# Tuning an antibody against a DUF2795 protein

An arginine stands on a helix just ahead of a run of alanines and glycines, a long, charged side chain beside some of the smallest available. It marks the site of interest on our target, a DUF2795 domain-containing protein from Amycolatopsis.

Target sequence: MPAPDRSSLEQHLAETDYPCGRDELLRRAAAAGGGDAVLGTLGGLTEGDRYENFDAVWEAVSAKHIGGAP

The binder is an antibody Fv, made of heavy (VH) and light (VL) variable domains.

Starting design: VH: QVQLQQSGPRLVRPSQTLSLTCAISGDSLSSSKSAYSWIRQSPSRGLEWLGRTFPRIPGLNDYAVSVKSRITVNPDTSRNQFTLQLNSVTPEDTALYYCARDDLSRGRRGGDYLAYWGQGTLVTVSS VL: QSALTQPASVSGSPGQSITISCTGTSSDVGRLRGVNWYQQHPDKAPKVLLYEVSKRPSGVSSRFSGSKSGNTASLTISGLQAEDQADYHCSSVARSNSLVFGGGTKLTVL

Structure prediction before any mutation:
């Protein structure tokens, strides 16, 4: 599944109250009308991790789409 | 206009599974930004939220700790409805059960509110 | 014990203003990160009056207003009318993402 571009993901999470975890990102993206690509991408994040800001979310999403950091 | 119509049995015996269905009109479950919840009400416990499902994220369900081991809430987008299953019921599960559309607040954490409610189903658990 | 505490009952006369409190009583909901209020008439489903502390859905009278200070949210009903006689419930979201209700307040209009 193709990853959403950075700008699109950031817009879907524009109203997010950081820090937060995966489930909060999913709820926010769904409320913003996120499609299957956005929700699927965020759903791949680790449930227990916390993200301080959007840059941290983007780093985590990018790592998973590239096959994760060694 | 969104309407929620409940159906299901009104009498369930102890140890059985309570199953209720909530049919939605005026909204499409598959495209909805909302979550969908079950709530129950009894004289002794008042209103008690049980759980919710997010139809666009089927794997993301939230359940109340008190029932988490026994509850399942499932969307059925093809029939535009969602269900409650509560296993191993006891008389303490006797209550008036409601389904509701759970609207996510824009721009805020914890802003979920129950915008539309079903008509309620009184379920009695007894021999 | 409910994590949100409401008075069991309040009363007022037509035309008066009344206030119903909702106080977070545990660390799980102590800051009230979004408080909703519901009105419930006898034998009816609850109806949302306010969300996000003070926002009114379309069709809800401006006589209903809400506020929050610290761990306590308040619902104020101004210009009290006979049809305001009902049960009133507050709710909030716990850290576990559970929706939590207060014990409810019965409003009697004298």

All structures and binding effects here come from computation, not measurement. Numbering runs sequentially along each chain, not by an antibody scheme. Binder residues carry a VH or VL label.

## Design 1: VH K33W, R56Y and S105Y

These swaps put an aromatic residue into each heavy-chain binding loop, or CDR. The starting antibody has no reliable placement on the target, so the old residues' contacts are unknown. The combination is predicted to impair binding. Its placement is also uncertain, leaving no contacts to explain the result, and the starting design stays.

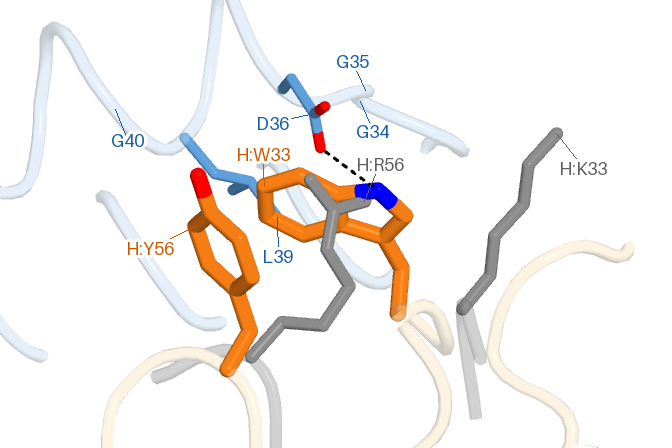
VH K33W and R56Y near target G34, G35, D36 and L39, with the old binder laid onto the new pose, old side chains gray, new ones orange and target residues blue. Only one of the repeated predictions is pictured each time, with dashes for its possible hydrogen bonds; only those that persist from model to model count as bonds in the text.

## Design 2: VH L60G

In CDR-H2, VH L60, whose partners are likewise unknown, loses its side chain. Predicted binding is impaired, and the swap is dropped. The model still cannot place the antibody, so the cause remains open.

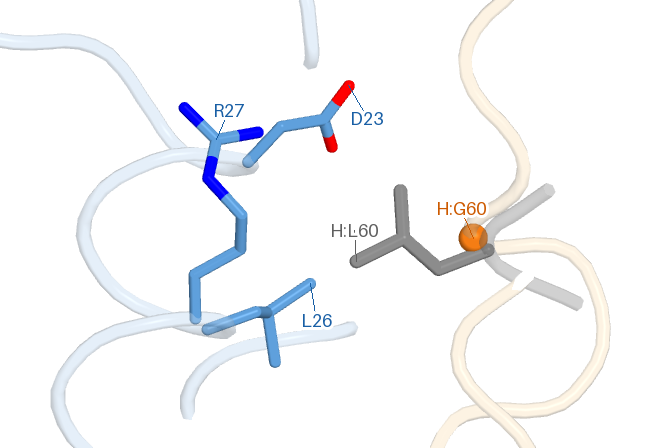
VH L60G beside target D23, L26 and R27.

## Design 3: VH G107S

Serine replaces VH G107, a CDR-H3 glycine with no assignable contacts. This swap is predicted to improve binding greatly, giving the best design so far.

The antibody now adopts a credible pose, although VH S107 only grazes target E15 and R28. Serine allows fewer backbone conformations than glycine, so it may help by steadying the loop.

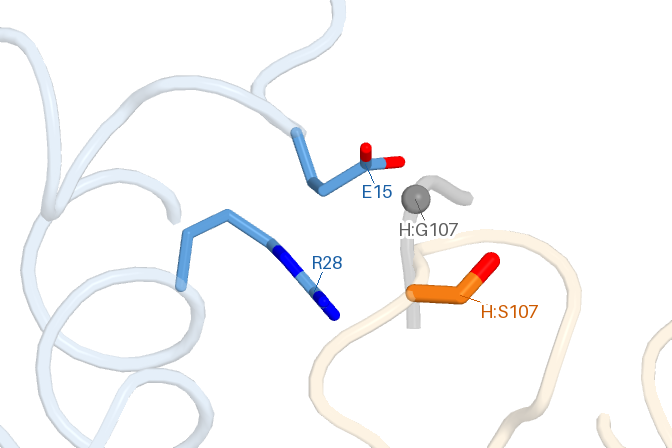
VH G107S with target E15 and R28.

## Design 4: VH R106E

VH R106 makes a backbone hydrogen bond to target R28 and rests against target A32. Reversing its charge is predicted to impair binding, so arginine stays.

The glutamate finds no lasting partner, and VH R108 loses its backbone hydrogen bond to target E15. A negative charge may push the loop away from the target's acidic E15 and D17.

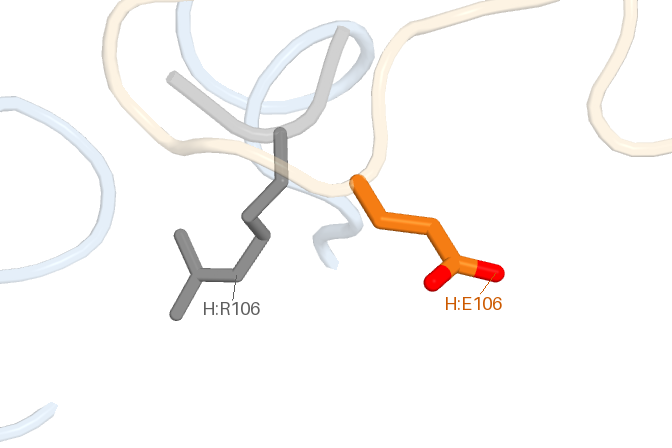
VH R106E, with the old binder laid onto the new pose.

## Design 5: VH R106L

The same arginine, in contact with target R28 and A32, now becomes leucine. Modelled binding is impaired, and the swap is set aside.

Leucine keeps the backbone bond but leans on target A31 instead of A32. Evidently that bond alone is not enough, though the contacts do not clearly explain the loss.

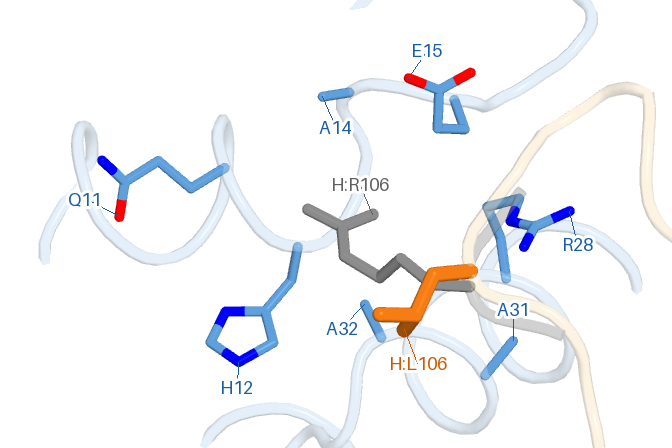
VH R106L among target residues including E15, R28, A31 and A32.

## Design 6: VH F54Y, R106P and R108K

VH F54 lies against target R27, and VH R106 contacts target R28 and A32. VH R108 forms salt bridges with target E15 and D17, plus a backbone hydrogen bond to the former. Together, the swaps to tyrosine, proline and lysine are predicted to improve binding, and all carry forward.

VH Y54 stays against target R27, and VH P106 keeps the backbone bond to target R28. VH K108 retains the backbone bond to target E15 and the salt bridge with target D17, while VH L104 gains contact with target A30. Proline may stiffen the loop in a useful shape, but no single swap can take the credit.

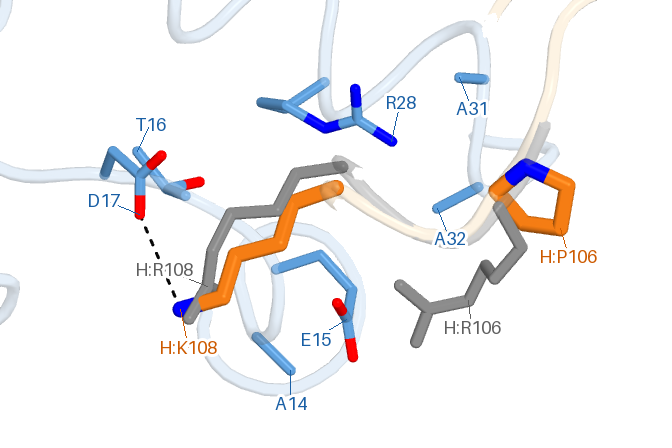
VH R108K and R106P with target E15, D17, R28, A31 and A32.

## Design 7: VH S107D

Aspartate replaces VH S107, which only brushes target E15 and R28. The prediction is severely impaired binding, so serine remains.

The antibody no longer has a dependable pose. Repulsion from target E15 is a plausible cause, as is a change in loop shape.

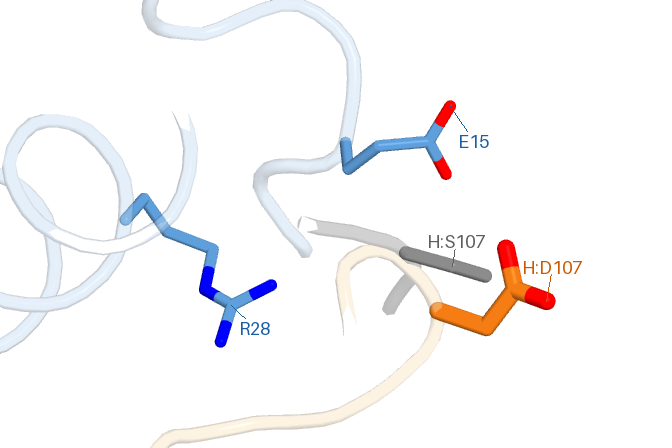
VH S107D near target E15 and R28.

## Design 8: VH K33N, L60I and S105P

Before these swaps, VH K33 sits against target G33, VH L60 against target D23 and R27, and VH S105 makes a backbone hydrogen bond to target R28. The set is predicted to impair binding and is discarded.

VH I60 adds contact with target L26, and VH P105 preserves the backbone bond. However, VH N33 merely skims target A30, G33 and G34, and VH L104 loses target A30. Looser packing around the helix end may outweigh the gain.

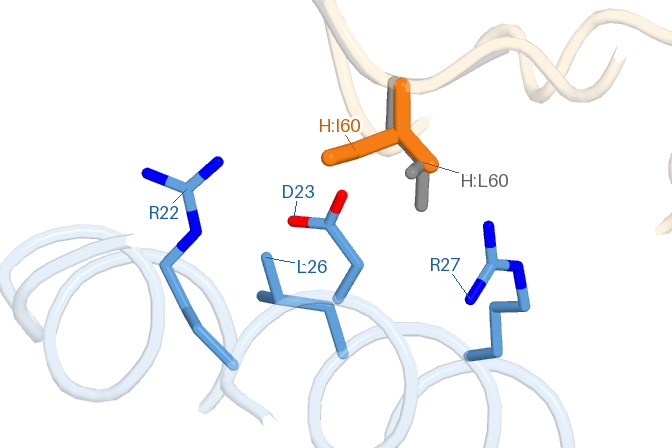
VH L60I beside target R22, D23, L26 and R27.

## Design 9: VH Y54F, L104T and S107D

VH Y54 contacts target R27, VH L104 covers target A30 and A31, and VH S107 lightly touches target E15 and R28. Swapping all three is expected to impair binding sharply, leaving the best design so far unchanged.

No trustworthy pose emerges. VH S107D had that effect alone and could account for it here, so we learn little about the other swaps.

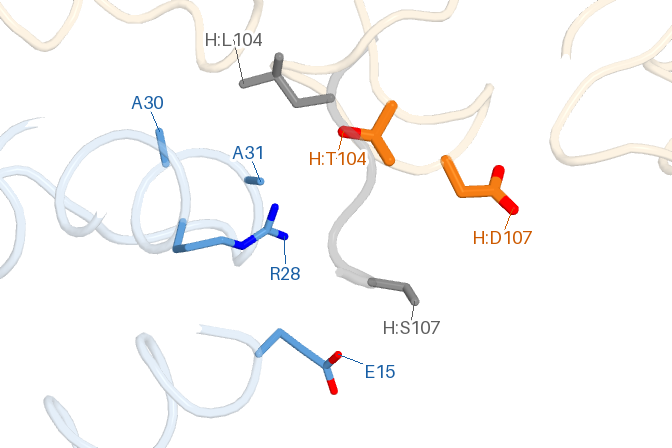
VH L104T and S107D near target E15, R28, A30 and A31, with the variant laid onto the earlier design's pose.

## Design 10: VH P106D

VH P106, with its backbone bond to target R28, becomes aspartate. A large impairment of binding is predicted, and proline is kept.

The model cannot settle on a placement. Both acidic residues have now fared poorly here, suggesting that negative charge suits this part of the loop badly. Losing proline's rigidity may add to the cost.

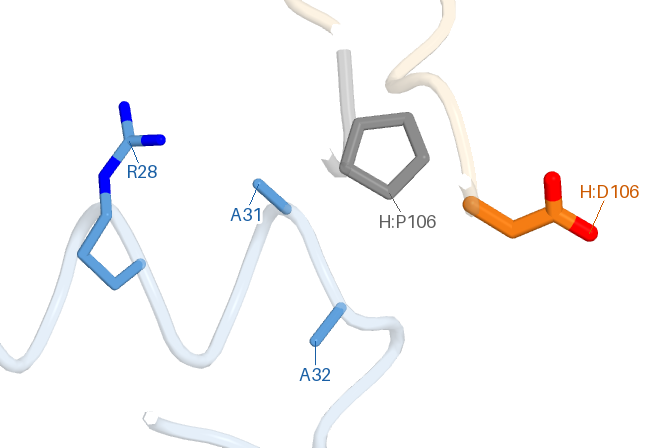
VH P106D with target R28, A31 and A32.

## Design 11: VH S105G

Glycine replaces VH S105, which also makes a backbone bond to target R28. This is predicted to impair binding heavily, so serine stays.

VH G105 loses the bond and just grazes target A31. VH P106 also lets go of target R28, and VH L104 of target A30. Since proline here preserved the bond, glycine's flexibility is a likely culprit.

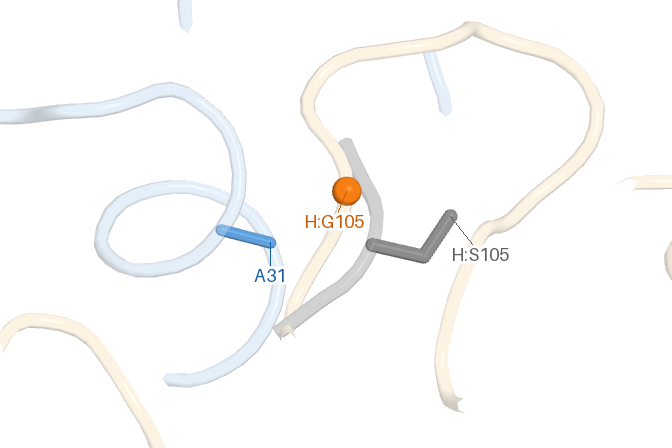
VH S105G next to target A31.

## Design 12: VH S32T

In CDR-H1, VH S32 has no persistent contact with the target. Threonine, which adds a methyl group, is predicted to improve binding and joins the best design so far.

VH T32 has no steady partner either, but VH K108 now packs against target D17 as well as pairing with its charge. The effect seems indirect, and the contacts do not reveal how it arises.

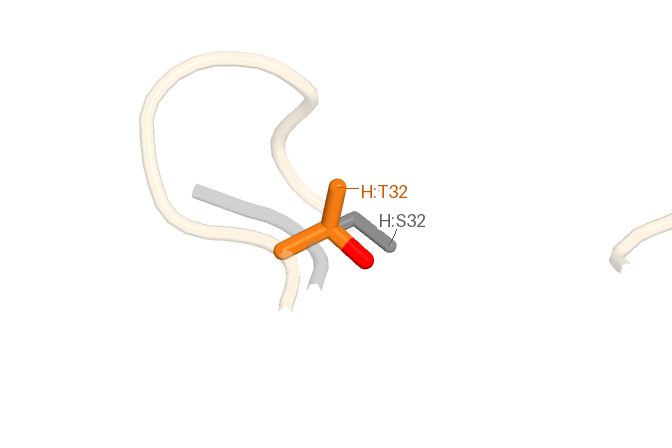
VH S32T in close-up.

## Design 13: VH L104M, S105M and K108E

VH L104 covers target A30 and A31, VH S105 bonds to target R28, and VH K108 engages target E15 and D17. With two methionines and a glutamate in their places, computed binding is greatly impaired. None is kept.

VH M105 holds the backbone bond, but VH M104 reaches only target A31, VH E108 hardly meets the acidic pair, and VH I57 loses target L39. Charge repulsion is a natural suspect, although this design does not isolate it.

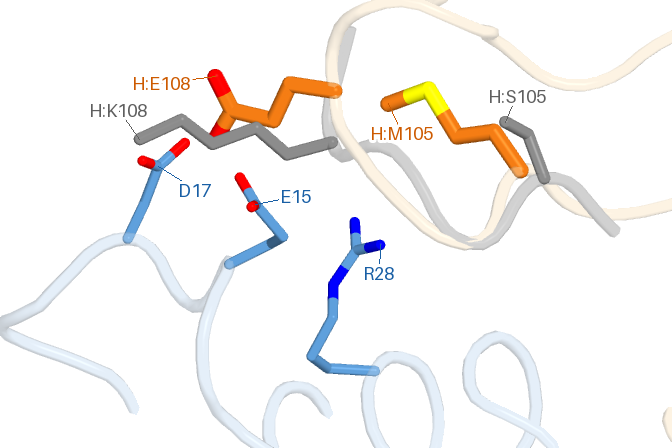
VH K108E and S105M with target E15, D17 and R28.

## Design 14: VL R95S

Serine replaces VL R95, a CDR-L3 residue with no stable target contact. Predicted binding is essentially unchanged, and the swap is not adopted. Serine also finds no partner, which probably explains the indifference.

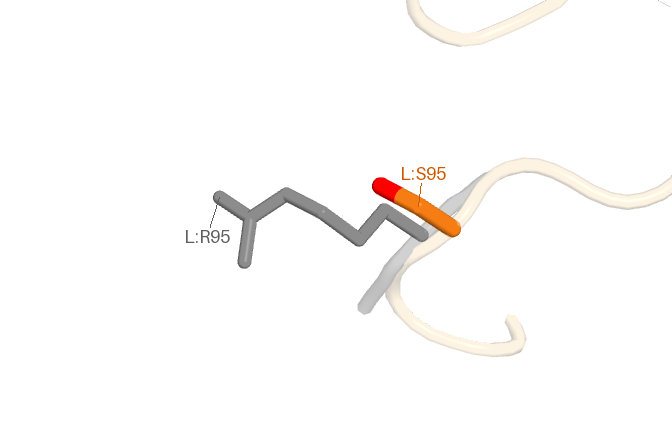
VL R95S in close-up.

## Design 15: VH Y113R

VH Y113 lies in CDR-H3 without consistently touching the target. Arginine is predicted to leave binding about the same, so tyrosine stays. The new residue is equally unengaged, suggesting that positive charge offers little without a partner.

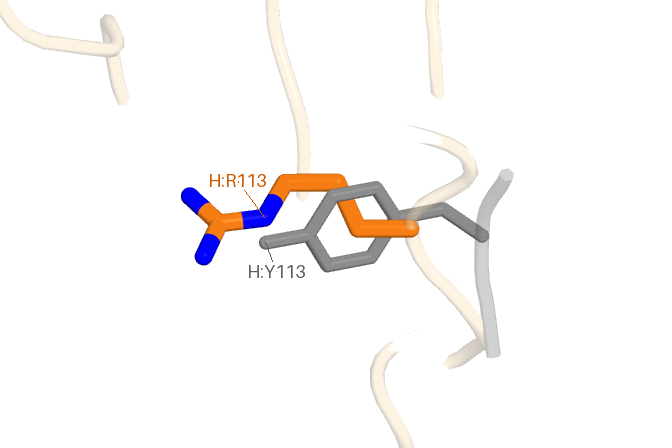
VH Y113R in close-up.

## What this target wants

The best design overall carries VH S32T, F54Y, R106P, G107S and R108K. It is predicted to bind far better than the start, with moderate confidence in the modelled interface.

Final design: VH: QVQLQQSGPRLVRPSQTLSLTCAISGDSLSSTKSAYSWIRQSPSRGLEWLGRTYPRIPGLNDYAVSVKSRITVNPDTSRNQFTLQLNSVTPEDTALYYCARDDLSPSKRGGDYLAYWGQGTLVTVSS VL: QSALTQPASVSGSPGQSITISCTGTSSDVGRLRGVNWYQQHPDKAPKVLLYEVSKRPSGVSSRFSGSKSGNTASLTISGLQAEDQADYHCSSVARSNSLVFGGGTKLTVL

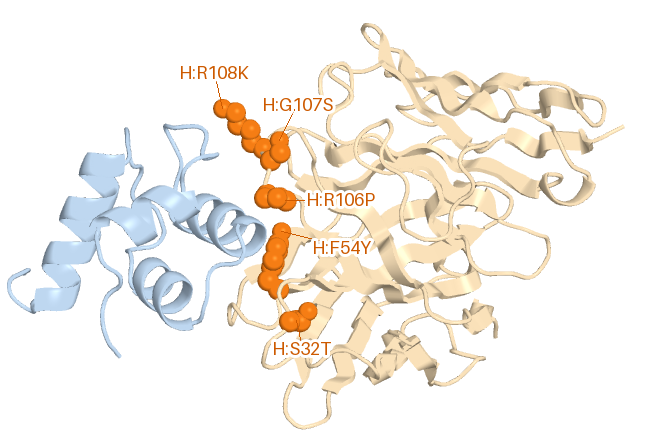
The final complex, with the target pale blue, the binder pale orange and side chains that differ from the start as orange spheres.

The predictions favor a CDR-H3 shaped to make backbone hydrogen bonds to target R28, here through serine at VH 105 and proline at VH 106. They favor serine at VH 107, leucine at VH 104 over target A30 and A31, and a positive side chain at VH 108 facing target E15 and D17. Threonine at VH 32 appears to help indirectly.

Around that core, aromatic VH Y54 and aliphatic VH L60 lie against target R27, which pairs with framework VH D62. VH I57 meets the target's hydrophobic L26 and L39, VH R56 pairs with target D36, VH K33 bonds to the backbone of target G33, and VL N97 bonds to target E24. These supporting contacts are modelled, but their individual value is not established.

Above all, the predictions favor keeping acidic residues out of VH 106 and 107, and probably VH 108, and avoiding glycine at VH 105 and 107.